The nanobody studied here covers a patch of helix and strand, rich in alanine, on a PadR N-terminal domain-containing transcription regulator from the Terrabacteria group. All structures and binding effects are computed, and only experiments could confirm them.

Target sequence: MVDELGRWAEPGLLVLASLADGDKHGYAITNDVAEQVGVSLGPGTLYAALSRLEERGLIEGLPAEGRRRPYRLTAAGAAELSAQASRMQRLATLSLGRLRMASA

Starting nanobody, numbered sequentially along its chain: DVQLVESGGGLVQPGGSLRLSCAASESSLGPYFMAWYRQGPGEQRELVAVIGRRGSTSYADSVKGRFTISRDNAKNMVYLLMSNLRPEDTAVYYCNRLDSGPWGQGTQVTVSS

Modelled complex:
């Protein structure tokens, strides 16, 4: 039940957020998301999200460094992250404000 | 704190062109996603264009193909080249780091026949 609400933090959004402060390969993204947000992205979920985001031009893959390919947030990805974060912030502000207003 | 000064706005006929400039005086813009926003009369401020740290770009659908954002990190400048201007492009234009505030005065662009 509580897990259903956790799906609002879609894997794609978490990946974009992780890449906002620098280029990372998949393992570093997984660690960052787990540490900062407390969400464990499995390898299949992570690489499906990376593939989808790259296909949409929201991230770009960089030349591999050994076995691992780093990714970079594009301007389009940053714009999408900004739009989604702003929408979430408005919902949070609305929700908390309504809970605080006990009388009319 | 980064202080940003927008310039290059003015009155132009439909179909005309303008180049807006954004200068920073105290801090390097290089580490940041930089953006142009605009706000028409009685409207909410909207994101127009974004440029990444390494030069990737993104545009609002309403300006795609007509506007070009660019940056010159050595000169600490960001630009917006606006071509084929339309009356609906009339607005105050603001430059800032993506999702940063506070906002400066902006530069007025007026497209009128």

The binder's Phe33, in CDR1, rests on target Leu73, Ala75 and Ala78. CDR2 spans target Ala20 and the stretch from Arg72 to Ala76, while CDR3 reaches Ala78 and Ser82. Mutations always refer to the binder, and each design is compared with the baseline, the best design so far.

What happens when CDR2 receives V50T and S58G? Predicted affinity is far lower. Val50 and Ser58 both lie against target Ala75, with Ser58 also meeting Ala76, but the variant has no reliable pose. Threonine brings a hydroxyl to a nonpolar contact and glycine removes a side chain, so either may weaken the fit.

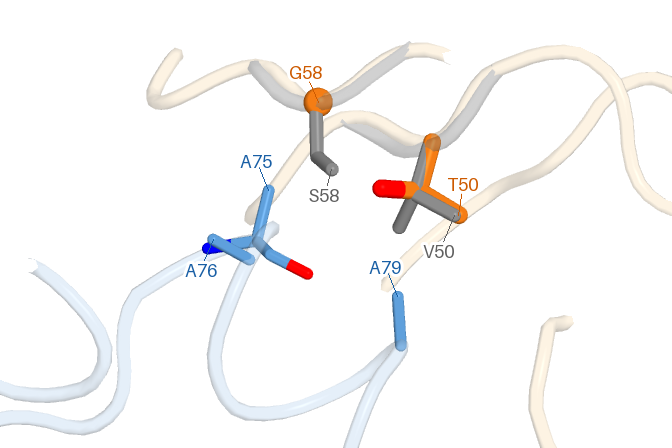
S58G and V50T are overlaid on the earlier pose near target Ala75, Ala76 and Ala79, with old side chains gray, new ones orange and target residues blue. In every panel, a dashed line is a polar contact in that particular model; the discussion ignores those that don't recur across predictions.

How does a design with F33V, G52A, R53L and S56I fare? It is far inferior by the score, and its placement is uncertain. In the baseline, Arg53 and Ser56 hydrogen-bond to the backbone of target Ala20 and Ala75, respectively. Leucine and isoleucine side chains cannot do this, and valine covers less surface than Phe33, so several losses may combine.

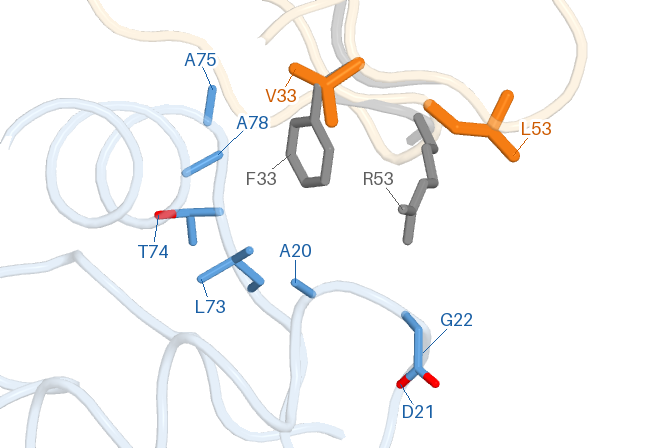
F33V and R53L are overlaid on the earlier pose beside target Ala20, Leu73, Ala75 and Ala78.

What do V50I and S58E do together? They give lower predicted affinity. Ile50 keeps target Ala75 and extends to Ala79, while Glu58 still meets Ala75 and Ala76. These contacts do not explain the decline, although placing a charge against alanines could be costly.

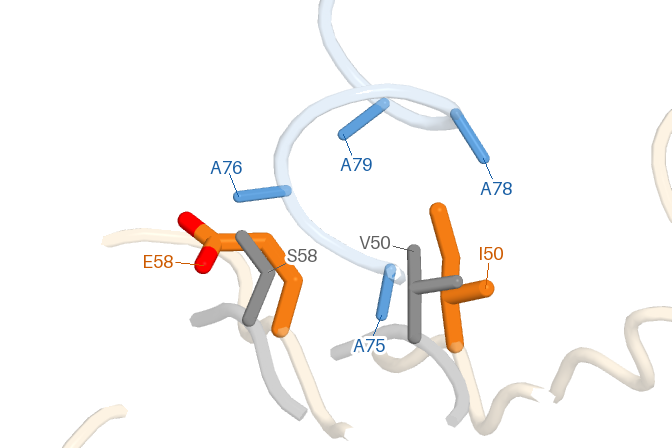
S58E and V50I appear with target Ala75, Ala76 and Ala79.

Where do F33W, V50L, R54V and S58D lead? The result is far inferior by the score, with no dependable pose. Tryptophan and leucine enlarge two side chains already touching target Ala75, which may crowd it. Valine replaces Arg54 beside target Arg72, but any benefit from removing that like charge is hidden among the other mutations.

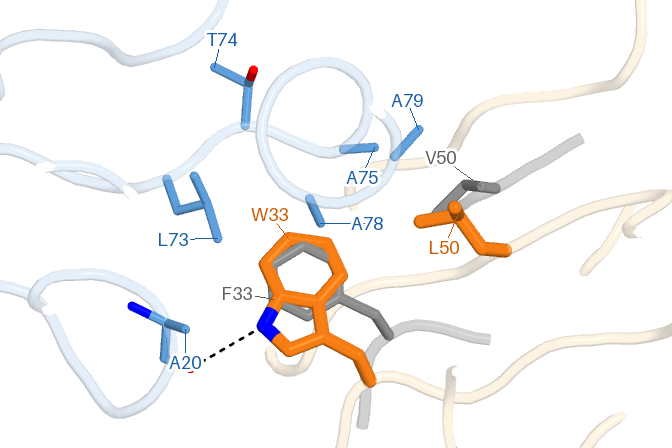
F33W and V50L are shown with target Leu73, Ala75, Ala78 and Ala79.

What follows from pairing R54K with L98N? Predicted affinity falls far below the baseline, and no convincing complex emerges. Lysine preserves the positive charge that faces target Arg72. In CDR3, polar asparagine replaces a leucine nestled against target Ala78 and Ser82, plausibly sacrificing hydrophobic packing.

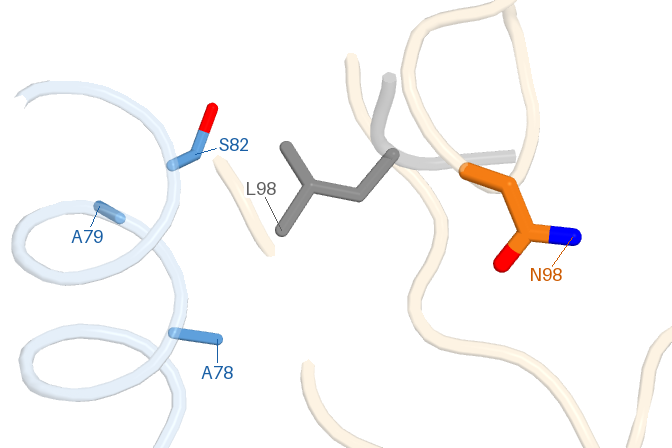
L98N is overlaid on the earlier pose near target Ala78, Ala79 and Ser82.

How are F33L, I51V, R53K and R54K received? By the score, this design is far inferior. Each mutation keeps its chemical class, yet the pose becomes unreliable. Ile51 only grazes target Ala75, so likelier causes are the loss of Phe33's flat ring or of Arg53's guanidinium group, whose hydrogen-bonding geometry lysine cannot reproduce.

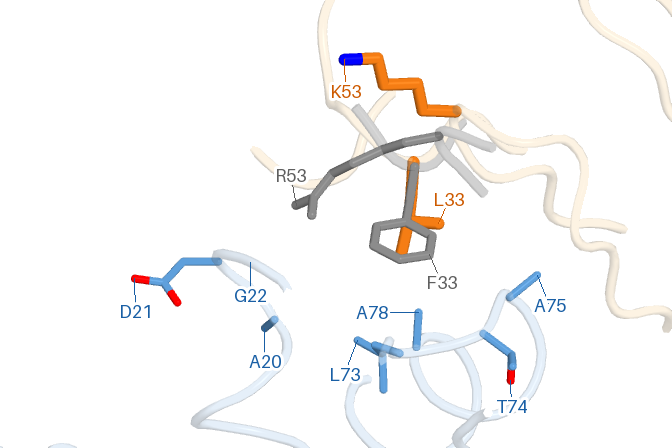
F33L and R53K are overlaid on the earlier pose with target Ala20, Leu73, Ala75 and Ala78.

What is the effect of R53Y and S58K in CDR2? Predicted affinity drops sharply, and the binder finds no settled position. A rigid tyrosine may miss the backbone of target Ala20 that Arg53 reaches. Lysine, meanwhile, is long and charged for the spot that serine fills against target Ala75 and Ala76.

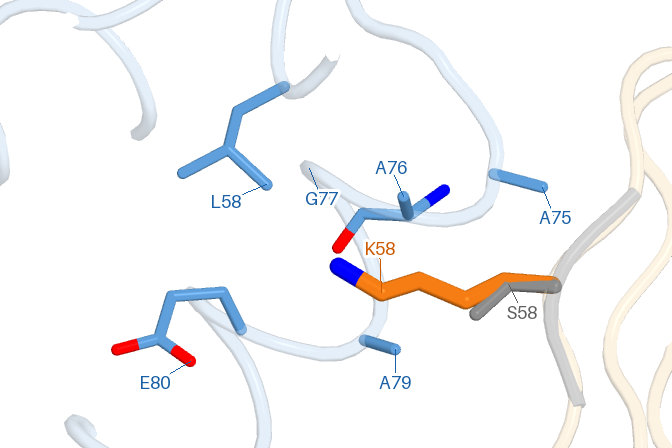
S58K is overlaid on the earlier pose near target Ala75, Ala76, Ala79 and Glu80.

What comes of F33V, G52S, R53E and R54H? The design is inferior by the score. Ser52 now sits against target Ala75, and His54 stays on Arg72. However, Val33 merely brushes Ala78, Glu53 makes no lasting contact, and the binder's Ser56 loses its packing on Thr74. The losses seem to outweigh the gain, though a pose evidently can survive without Phe33 and Arg53.

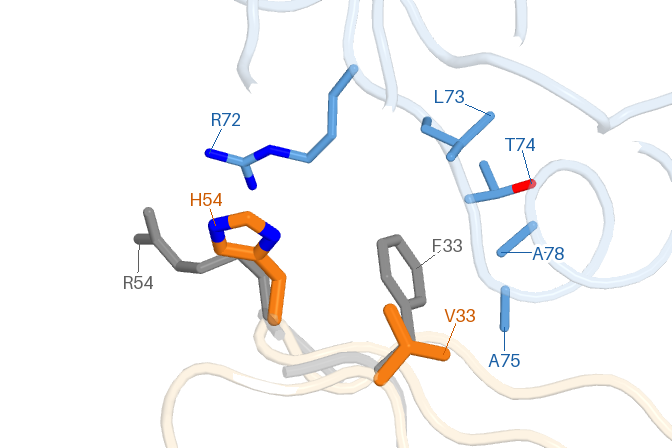
F33V and R54H appear with target Arg72, Leu73, Ala75 and Ala78.

How does the combination of G52E, R53Y, S58P and D99F perform? Its predicted affinity is far lower, with no trustworthy pose. Phenylalanine cannot make Asp99's side-chain hydrogen bonds, and the baseline has one from this residue to target Ser82. Glutamate adds bulk where Gly52 skims target Ala75, proline constrains the backbone, and Arg53 is gone, leaving no single cause identifiable.

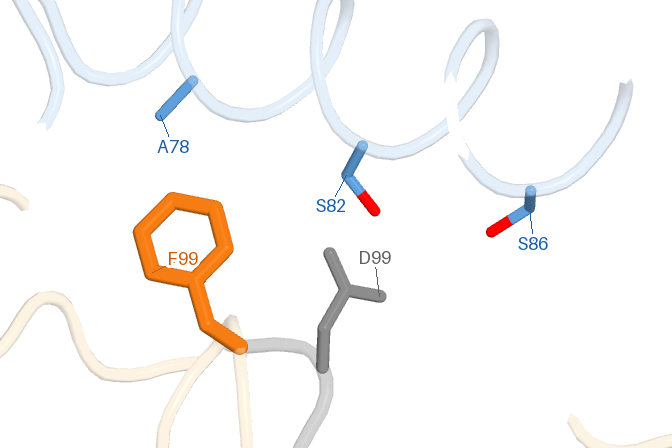
D99F is overlaid on the earlier pose beside target Ala78, Ser82 and Ser86.

What about F33Y, R53Y, R54M and S58D? This set proves far inferior by the score and cannot be placed reliably. Tyrosine adds a hydroxyl to the ring lying on target Leu73, Ala75 and Ala78, while aspartate brings charge to Ala75 and Ala76. Both may be hard to bury, and Arg53's bond to Ala20 is again at risk.

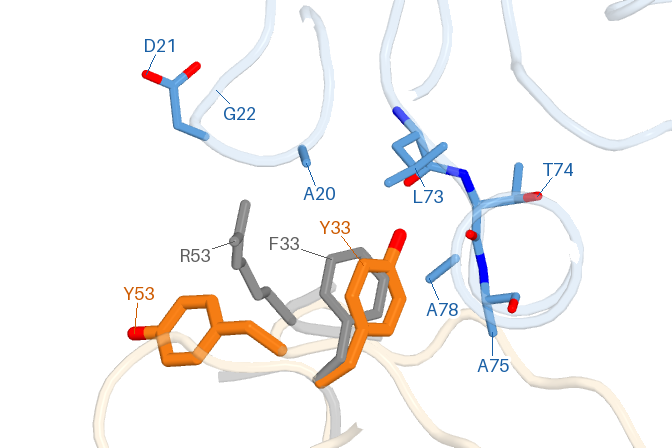
F33Y and R53Y are overlaid on the earlier pose with target Ala20, Leu73, Ala75 and Ala78.

What happens with R54E and S56D in CDR2? Predicted affinity is higher, and this design becomes the baseline. Glu54 lies against target Arg72 as Arg54 did, but with the opposite charge, which probably relieves repulsion even though no salt bridge is seen. Asp56 keeps the hydrogen bond to the Ala75 backbone and shifts its packing from Thr74 to Ala75. The binder's framework residue Leu47 also gains contact with target Ala79. The two mutations' contributions cannot be separated.

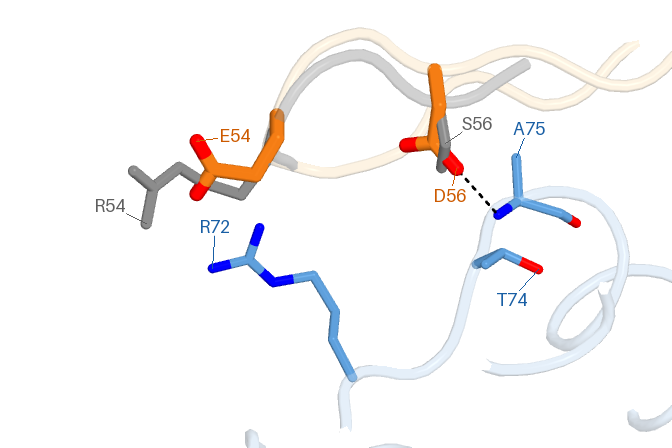
S56D and R54E are shown with target Arg72, Thr74 and Ala75.

How does this baseline respond to D56L and D99G? The variant is far inferior by the score, and its pose is unresolved. Asp99 now only grazes target Ser82 and Ser86, so it has little contact to lose. The likelier problem is leucine, whose side chain cannot replace Asp56 in bonding to the backbone of target Ala75.

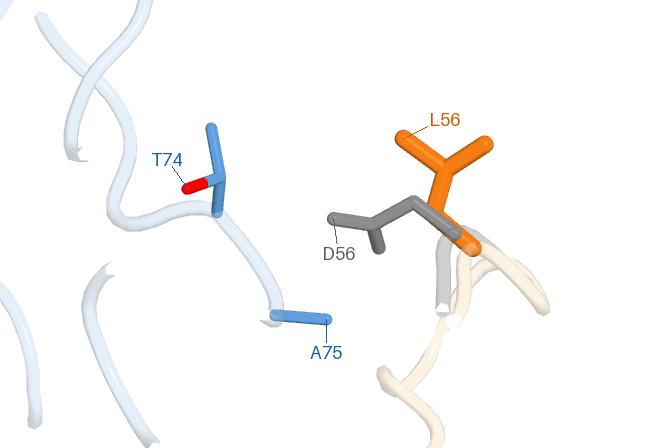
D56L appears beside target Thr74 and Ala75.

What do F33Y and D56W produce? Much lower predicted affinity results, again without a dependable pose. Phe33 in this baseline spans target Leu73, Thr74, Ala75 and Ala78, where an added hydroxyl may not fit. Tryptophan could also be too bulky for Asp56's close approach to the Ala75 backbone.

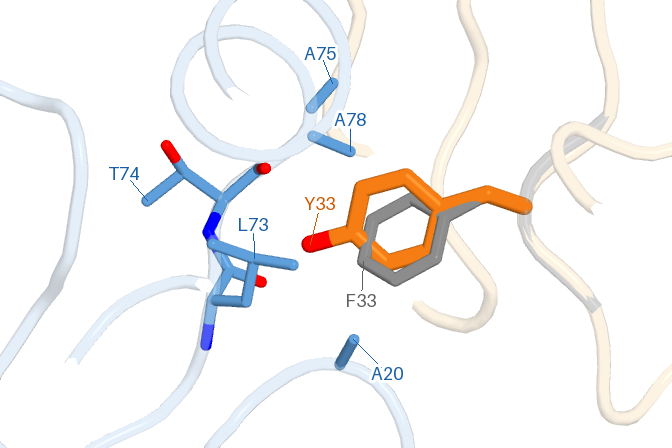
F33Y is overlaid on the earlier pose near target Leu73, Thr74, Ala75 and Ala78.

What results from G30S in CDR1 with D99G, S100A and G101T in CDR3? The design is superior by the score, and all four mutations are carried forward. None of the new residues holds a steady target contact, and Asp99's faint ones disappear, so contacts do not explain the gain. Altered loop shape is one possibility. D99G is tolerated here, which strengthens the case against D56L in the earlier pair.

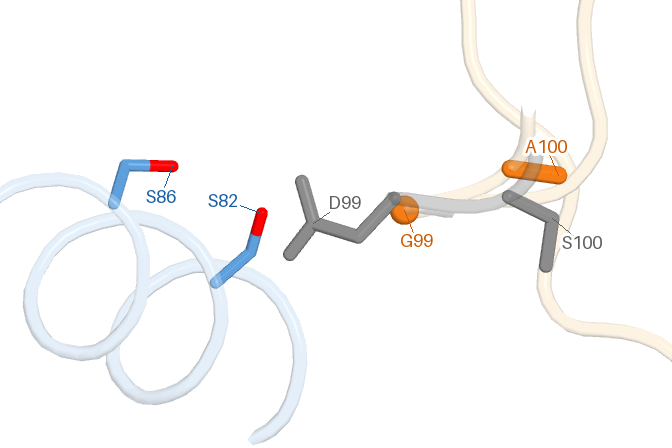
D99G and S100A are shown with target Ser82 and Ser86.

How does CDR2 take R53Q, E54F, D56Y and S58N? Predicted affinity is far lower, and the binder's position is uncertain. Phenylalanine removes the negative charge beside target Arg72, and the shorter glutamine may not reach Ala20. Tyrosine and asparagine also enlarge the side chains around Ala75.

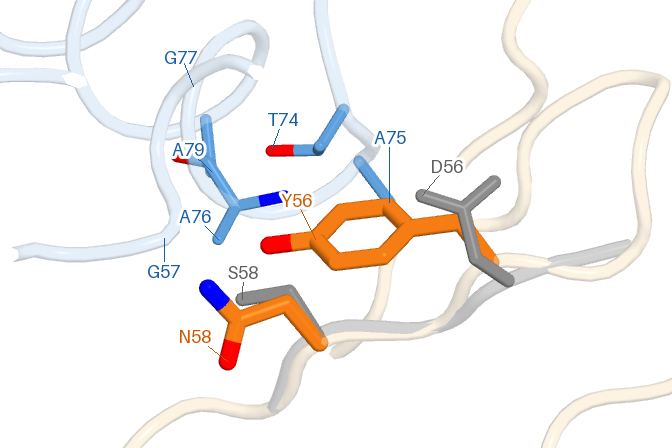
D56Y and S58N are overlaid on the earlier pose near target Thr74, Ala75 and Ala76.

What is the outcome of G52D, R53L, E54F and S58Y? The score puts this design far below the baseline, and no reliable pose is found. Hydrophobic side chains replace the charged partners of target Ala20 and Arg72. Aspartate and tyrosine may additionally crowd Ala75, where Gly52 and Ser58 take up little room.

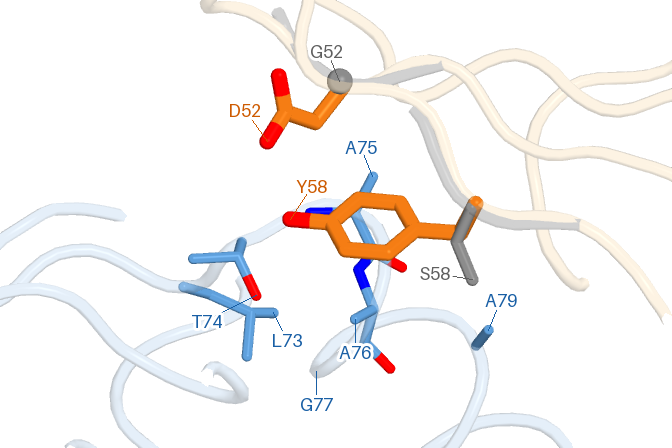
S58Y and G52D are overlaid on the earlier pose with target Thr74, Ala75, Ala76 and Ala79.

The best design overall carries G30S, R54E, S56D, D99G, S100A and G101T. Its predicted affinity is far higher than that of the starting nanobody, with moderate confidence in the modelled interface.

Its sequence is: DVQLVESGGGLVQPGGSLRLSCAASESSLSPYFMAWYRQGPGEQRELVAVIGREGDTSYADSVKGRFTISRDNAKNMVYLLMSNLRPEDTAVYYCNRLGATPWGQGTQVTVSS

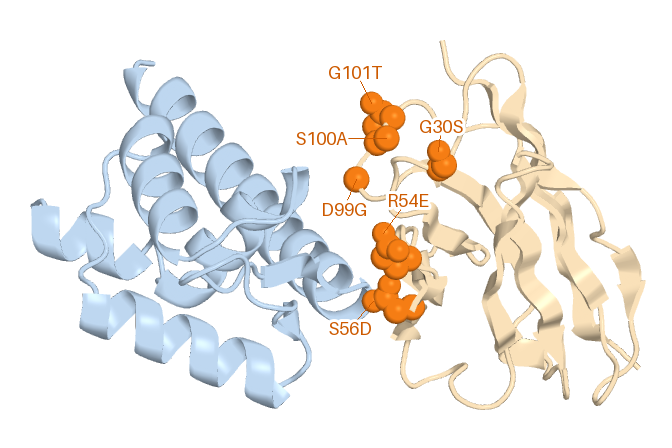
The final complex shows the target in pale blue, the binder in pale orange and the side chains that differ from the start as orange spheres.

For this target, the predictions favor a close nonpolar fit over the alanines: binder Phe33 across Leu73 to Ala75 and Ala78, Val50 on Ala75, Leu47 on Ala79, and Leu98 on Ala78 and Ser82. Around that core, they favor a long hydrogen-bond donor at binder position 53 for the Ala20 backbone, an acidic residue at 54 facing Arg72, and a short polar group such as aspartate at 56 for the Ala75 backbone. Small Gly52 and Ser58 complete the fit, while position 99 needs no target contact.

They disfavor replacing Phe33 or Arg53, putting hydrophobic or aromatic side chains at 56, adding bulk or charge at 52 or 58, and keeping a positive charge opposite Arg72. Because every design changes several residues at once, these preferences are inferences from combinations.